Q: The target is a DUF4258 domain-containing protein, and the binder is a nanobody (VHH).

Target sequence: MHFIYRTHAIERMFQRDVNEEDVEHVVKNGEIIESYPDDYPYPSFLVLGYFNKRPLHVVYARDEAENVIVITVYEPTAEKWMEDLKTRRER

Starting design: QLQLVESGGGLVQAGGSLRLSCTASGSLSRMGWFRQGPGKEREFVAVINFRSGSPYYVDSVKGRFTISRDNAKNTLYLQMNSLKSEDTAVYYCAANSLSSSRYRLYWGKGTRVTVSS

Modelled complex:
Amino acid sequence: MHFIYRTHAIERMFQRDVNEEDVEHVVKNGEIIESYPDDYPYPSFLVLGYFNKRPLHVVYARDEAENVIVITVYEPTAEKWMEDLKTRRER
Amino acid sequence: QLQLVESGGGLVQAGGSLRLSCTASGSLSRMGWFRQGPGKEREFVAVINFRSGSPYYVDSVKGRFTISRDNAKNTLYLQMNSLKSEDTAVYYCAANSLSSSRYRLYWGKGTRVTVSS
């Protein structure tokens, strides 16, 4: 698996002290909780995973060469997500 | 544990250049720059991975600013060219430590850059 990071993802990782190993662990071992099939230029996915005691949401896409393009990274909040961190609160 | 000391700020005319430096006193993975303009929130400017040397920039500074590092001196640089009045801010050095604590972002005290027209 080869990872390519968008600048926005790198900025978020820097601000939150999340390294590439953490993101790559989540993409490899996490649960895809949403899919965005209409995203351009490639479909993207939202994955939930954990490293140490921190929950992480990673948005990524795959290109035609099977590279993983990391679009953004953030820690889910209870304001927007249910306690499982997989279900949006907005009903 | 990780201490950051910035230098190189000052007063410069629009179109001019300035070089900022930041020296770290510990093991680090990434270093970068944020800035805070008058009455504005602190914003990301640039970051470099200290091992790979891979730089990343906010769009507003691409082509004008160059981030670099010297691993031997544990020192970060920001070369700022074609400066505009909008670049006036306090510039803060920031770093991620290589410590086992992954939740710490270390900050310098900041260095003032003033771009006059």

How does this design sit on the target?

A: All structures and binding outcomes here are computed, not measured. Numbering runs sequentially along each chain, without an antibody scheme.

The nanobody gathers around Phe14, on a target helix, touching it with Arg30, Phe34, Val47, Ala94, Asn96 and Leu105. Along that helix, binder Tyr56 meets target Ile10, binder Phe44 meets target Glu11, and binder Phe34 and Leu105 meet target Gln15. Binder Arg30 also forms a salt bridge with target Glu20, while binder Tyr103 rests against target Arg54.

Q: What does N96Y do to the binder?

A: Asn96 touches target Phe14 and Asp17 and hydrogen-bonds to the Phe14 backbone. The mutant ranks far worse than the starting design. It has no reliable pose, but a bulky ring plausibly cannot replace a small amide so close to the target's backbone.

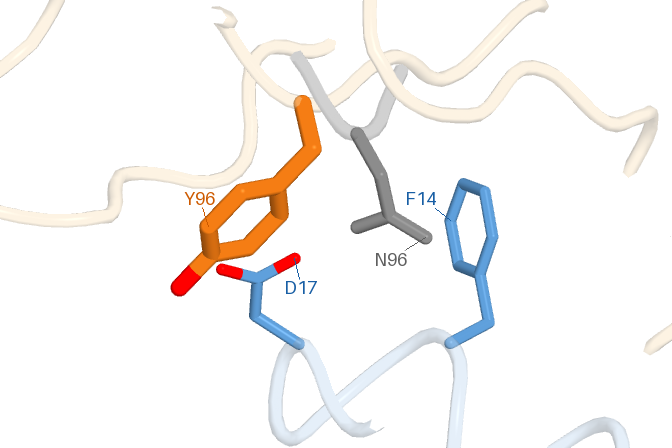
N96Y beside target Phe14 and Asp17, with the old side chain gray, the new one orange and target residues blue. These views use one predicted model apiece and draw its polar contacts as dashes; only those that persist from model to model count as bonds in the text.

Q: What about Y56I?

A: Tyr56 lies against target Ile10. With isoleucine, predicted binding is essentially unchanged, so the start remains the running best. Ile56 touches target Ile10 and Glu20 in a shifted pose. Binder Arg30 gains a salt bridge to target Asp17 while some packing on target Phe14 is lost, so gains and losses may cancel.

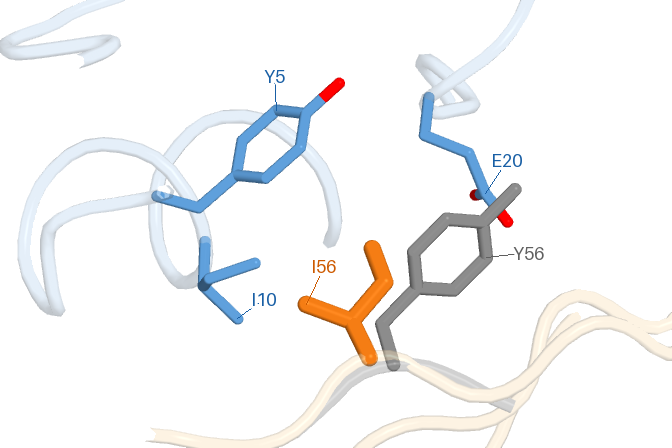
Y56I near target Tyr5, Ile10 and Glu20, with the old binder laid onto the new pose.

Q: How does N96I fare?

A: It removes the amide that bonds to the backbone of target Phe14, and predicted binding is reduced. The mutant cannot be placed with confidence. Isoleucine's side chain cannot hydrogen-bond, which may be the cost.

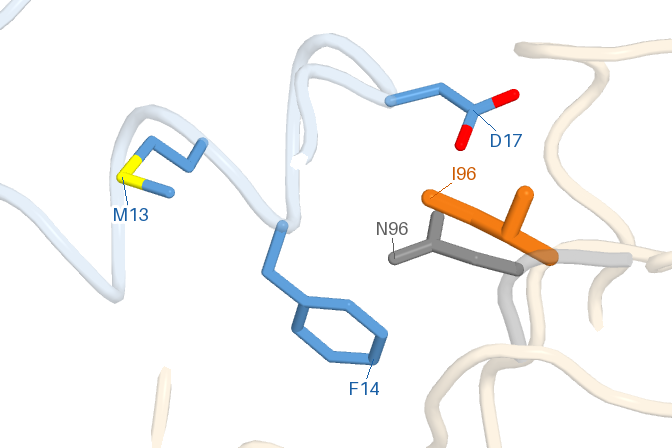
N96I laid onto the earlier design's pose, near target Met13, Phe14 and Asp17.

Q: And N96M?

A: This again replaces the asparagine beside target Phe14 and Asp17, and it ranks worse. Met96 touches target Phe14 and Gln15 without the backbone hydrogen bond. The pose shifts, taking binder Phe34 and Ala94 off Phe14. Flexible packing seems a poor substitute for the amide.

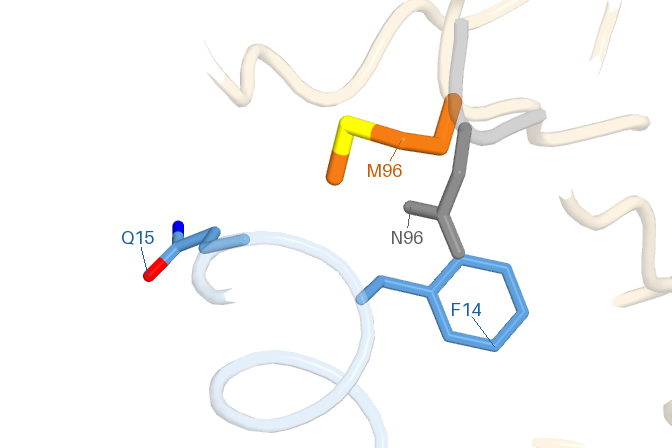
N96M near target Phe14 and Gln15, with the old binder laid onto the new pose.

Q: What happens with R30N?

A: Arg30 touches target Met13 and Phe14, bonds to the Val18 backbone and pairs with Glu20. The mutation is predicted to be damaging. No dependable pose emerges; in this design, asparagine may be too short to replace those contacts.

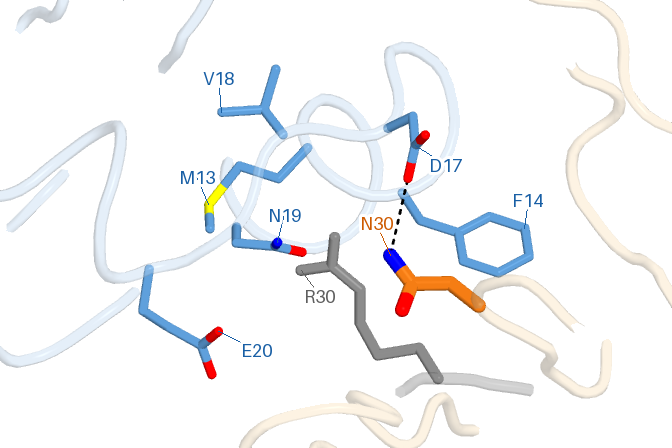
R30N with target Met13, Phe14, Val18 and Glu20.

Q: What about N96H?

A: Histidine replaces the amide that bonds to target Phe14, and the mutant ranks worse, with its placement uncertain. Histidine can hydrogen-bond, so asparagine's size and geometry probably matter as well as its polarity.

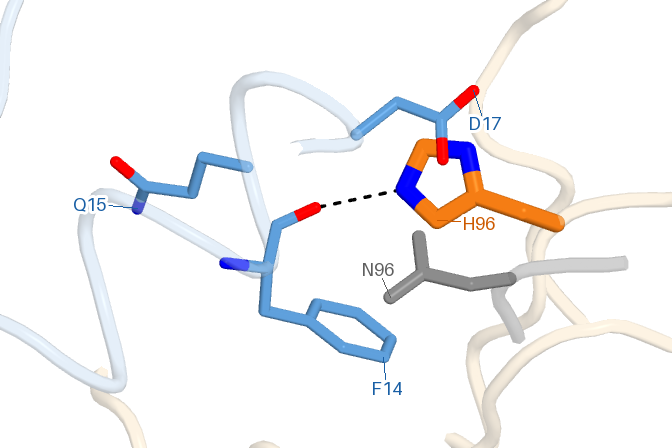
N96H with target Phe14, Gln15 and Asp17.

Q: How does Y103R compare?

A: Tyr103 rests against target Arg54. The mutant ranks better and becomes the running best. Arg103 still touches Arg54, bringing like charges close, but also forms a salt bridge with Glu75 in a target loop. That attraction may outweigh the repulsion.

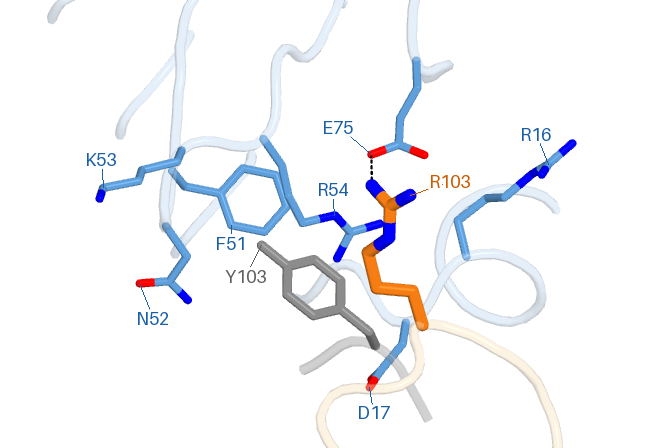
Y103R with target Arg16, Asp17, Arg54 and Glu75.

Q: What does A94V do on top of that?

A: Ala94 touches target Phe14. Valine is predicted to be tolerated, ranking about the same, and is not kept. Though larger, it only grazes Phe14 as the pose shifts. New hydrogen bonds to target Asp17 and Asn19 may offset packing lost elsewhere.

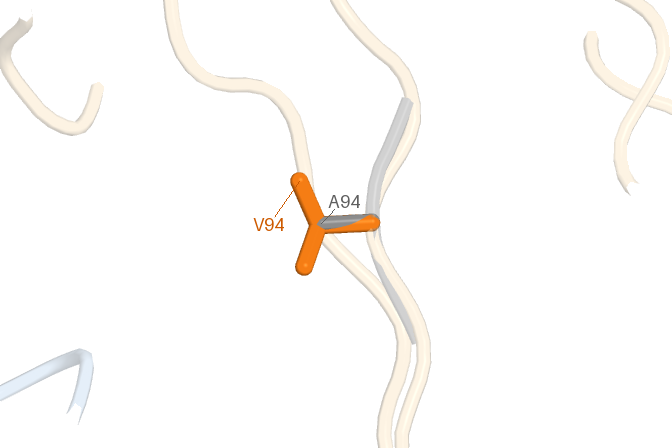
A94V with the old binder laid onto the new pose and no target residue close enough to draw.

Q: And R30N, now alongside Y103R?

A: Here Arg30 touches target Phe14 and bonds to the Val18 backbone. Predicted binding is greatly reduced, and no pose is trustworthy. This design apparently still depends on the arginine's reach.

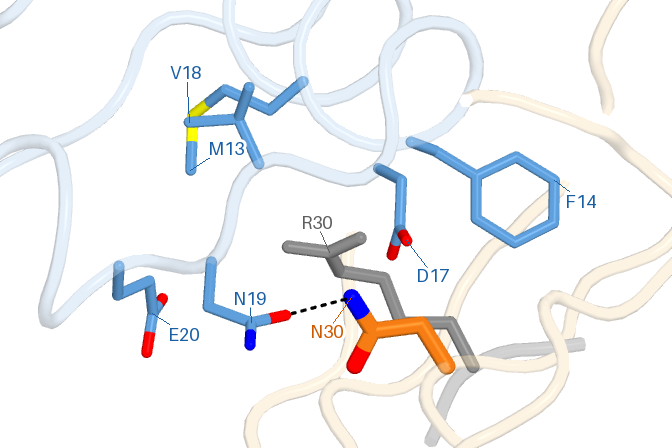
R30N in the Y103R design, with target Met13, Phe14, Val18 and Glu20.

Q: What comes of L105E?

A: Leu105 lies against target Phe14 and Gln15. The mutant ranks worse. Glu105 hardly reaches either, and the pose shifts, gaining polar contacts elsewhere but separating binder Arg103 from target Arg54. A carboxylate is probably a poor partner for the phenyl ring that leucine covers.

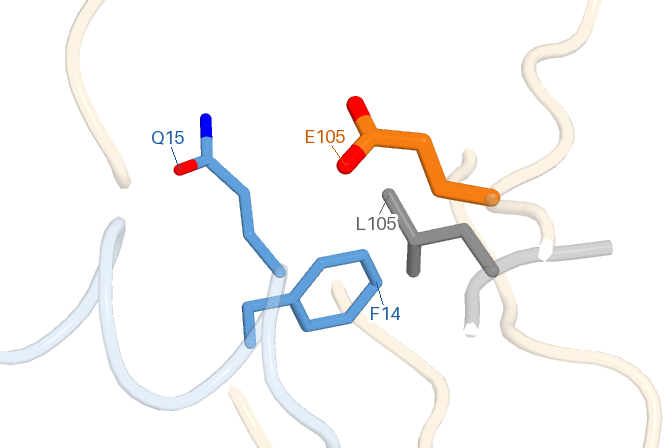
L105E with target Phe14 and Gln15.

Q: What about N49F?

A: Asn49 only brushes target Glu20. Predicted binding is improved, making N49F+Y103R the running best. Phe49 contacts target Ile10, Met13, Phe14 and Glu20, probably helping by covering a largely hydrophobic helix face. Binder Arg51 gains a salt bridge to target Glu21, and binder Ser52 a hydrogen bond to Glu20, although binder Arg30 and Asn96 lose their bonds to the target backbone.

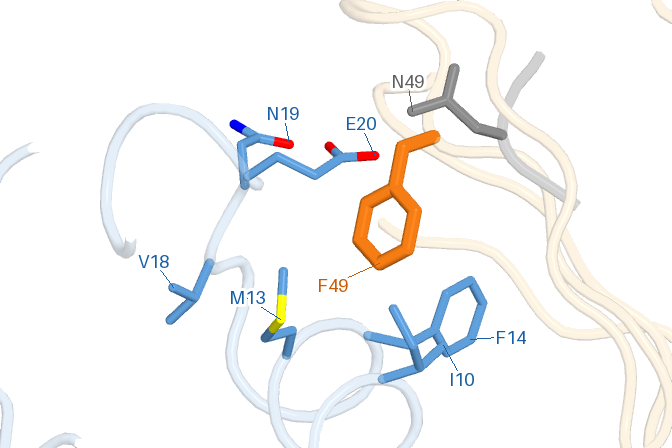
N49F with target Ile10, Met13, Phe14 and Glu20.

Q: And R30N, now alongside N49F+Y103R?

A: In this design Arg30 touches target Phe14 and forms a salt bridge with Asp17. The mutant ranks far better and becomes the running best. Asn30 stays against Phe14 and hydrogen-bonds to target Asn19. Binder Asn96 recovers its packing and backbone bond with Phe14, while binder Phe49 trades Phe14 for Asn19.

With Phe49 covering target Met13 and Glu20, a long arginine is probably no longer needed, and a short amide fits better. A mutation predicted to be damaging in one setting can be advantageous in another.

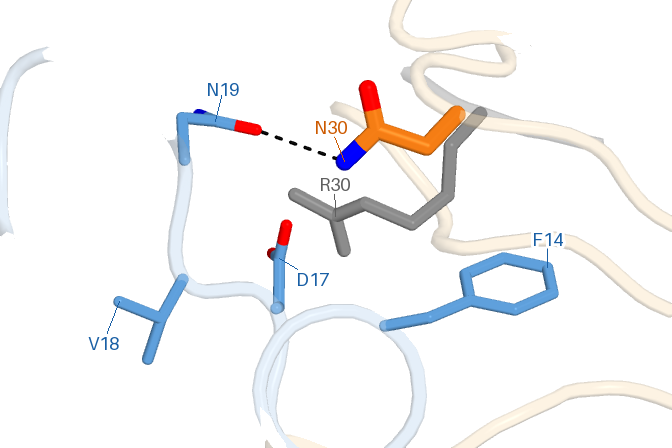
R30N in the N49F+Y103R design, with target Phe14, Asp17, Val18 and Asn19.

Q: How does L105H fare?

A: Leu105 still touches target Phe14 and Gln15, and replacing it reduces predicted binding. His105 keeps only Phe14, and binder Asn96 loses its packing against that residue. Together with the glutamate result, this suggests a preference for a nonpolar side chain.

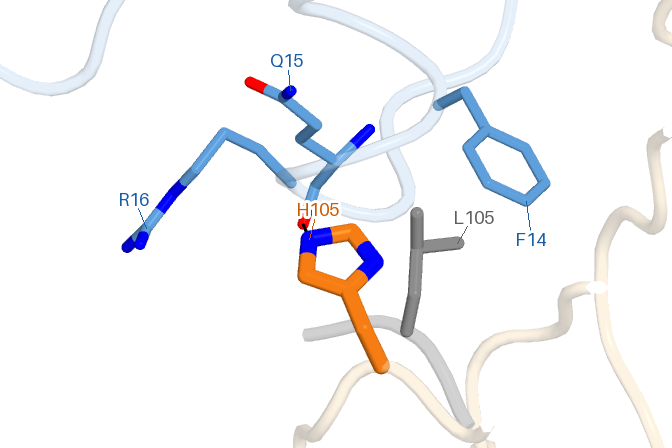
L105H with target Phe14, Gln15 and Arg16.

Q: What does F49I do?

A: Phe49 spans target Ile10, Met13, Asn19 and Glu20. The mutant ranks far worse. Ile49 merely skims Glu20, and binder Asn30 loses its bond to Asn19. Hydrophobicity alone seems insufficient without the ring's reach and breadth.

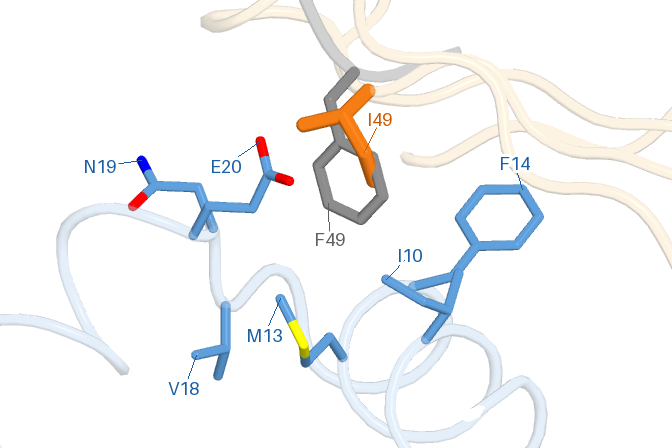
F49I with target Ile10, Met13, Asn19 and Glu20.

Q: What about S52R?

A: Ser52 hydrogen-bonds to target Glu20. Predicted binding is about unchanged, so serine stays. Arg52 forms salt bridges with target Glu21 and Glu24, but binder Arg51 loses its own to Glu21. The new arginine may largely be taking over its neighbour's role.

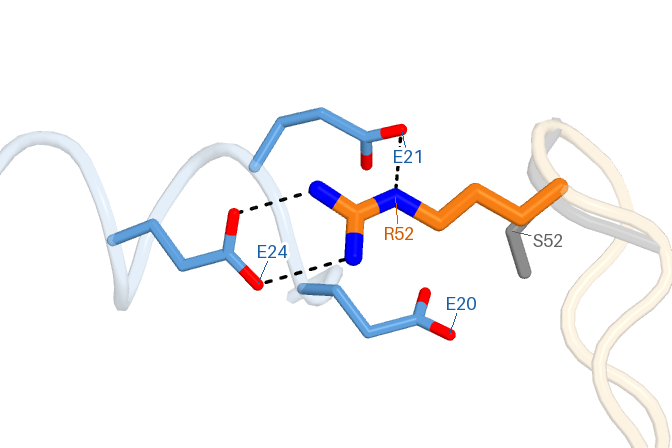
S52R with target Glu20, Glu21 and Glu24.

Q: And Y56L?

A: Tyr56 now touches target Tyr5, Ile10 and Glu20 and hydrogen-bonds to Glu20. Leucine is predicted to be damaging. It retains only Tyr5, and binder Asn30 loses its bond to target Asn19. Tyrosine does more here than in the starting design, which may explain why isoleucine is tolerated there.

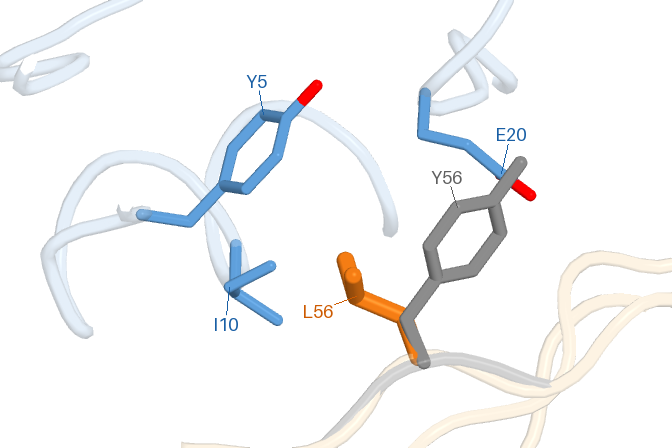
Y56L near target Tyr5, Ile10 and Glu20, with the old binder laid onto the new pose.

Q: How does R103L compare?

A: Arg103 sits against the like-charged target Arg54, by now without the bridge to Glu75. The mutant ranks about the same and is not carried forward. Leu103 leaves Arg54, and its backbone hydrogen-bonds to target Arg16. That bond and reduced repulsion may balance the lost packing.

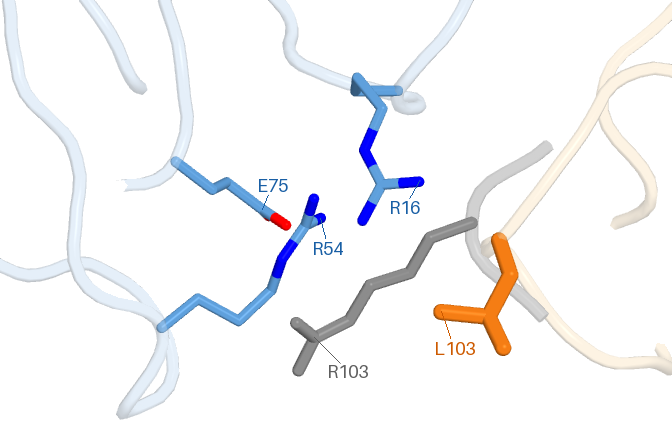
R103L with target Arg16, Arg54 and Glu75.

Q: What happens with R103E?

A: This reverses the charge lying against target Arg54. Predicted binding is essentially unchanged, and arginine stays. Glu103 makes only glancing contact with target Arg16, Asp17 and Arg54, with no salt bridge. In this design the side chain seems to matter little.

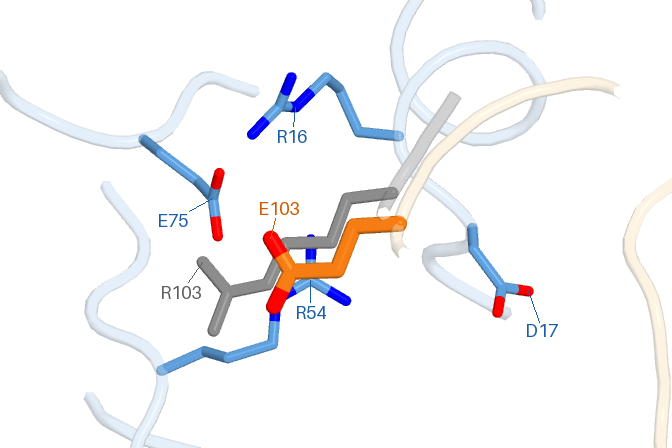
R103E with target Arg16, Asp17, Arg54 and Glu75.

Q: What does Y56E do?

A: It removes the tyrosine that touches target Tyr5 and Ile10 and bonds to Glu20. The mutant ranks far worse. Glu56 loses those contacts and places a negative charge near Glu20, while binder Asn30 loses its bond to target Asn19. Repulsion probably compounds the loss of the ring.

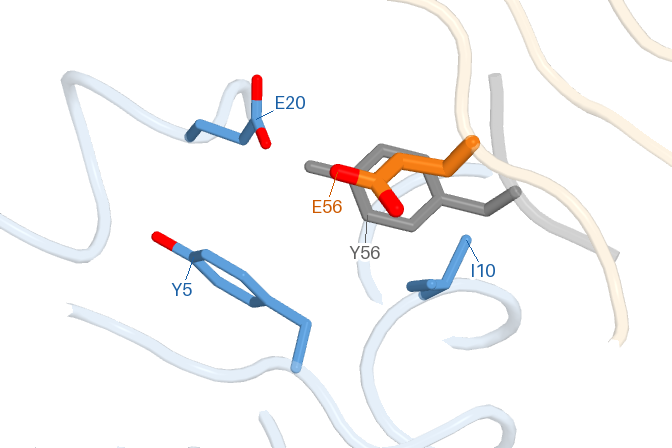
Y56E with target Tyr5, Ile10 and Glu20.

Q: Which design ranks best overall?

A: R30N+N49F+Y103R, which ranks far better than the start and has a confidently predicted interface.

Its sequence: QLQLVESGGGLVQAGGSLRLSCTASGSLSNMGWFRQGPGKEREFVAVIFFRSGSPYYVDSVKGRFTISRDNAKNTLYLQMNSLKSEDTAVYYCAANSLSSSRRRLYWGKGTRVTVSS

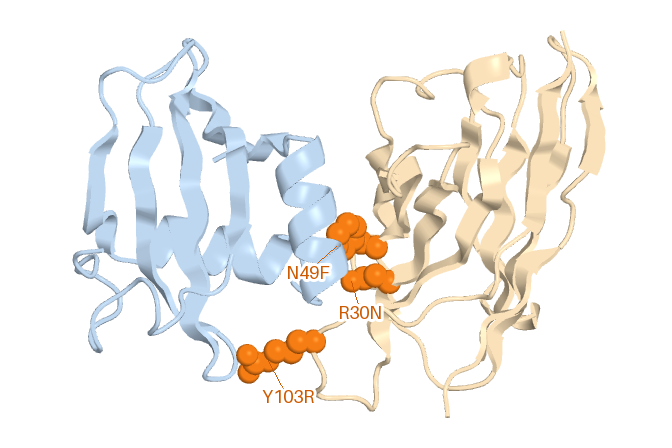
The whole final complex, with the target pale blue, the binder pale orange and side chains that differ from the start as orange spheres.

Q: What does this target want from a binder?

A: The predictions favor a mostly nonpolar surround for target Phe14, supplied by binder Phe34, Val47, Ala94 and Leu105, with binder Phe44 farther along the helix. They favor broad aromatic side chains beside it: binder Phe49 over target Ile10 and Met13, and binder Tyr56 against target Tyr5 and Ile10, bonding to Glu20.

Short amides suit the polar contacts. Binder Asn96 bonds to the target Phe14 backbone, and binder Asn30 to target Asn19, although Asn30 is favored only once Phe49 is present. Binder positions 52 and 103 are more forgiving in the final design, and extra salt bridges need not raise the ranking.

The predictions argue against replacing binder Asn96, putting glutamate or histidine at 105, swapping the final design's rings at 49 or 56 for smaller aliphatic side chains, or placing an acid at 56 beside target Glu20.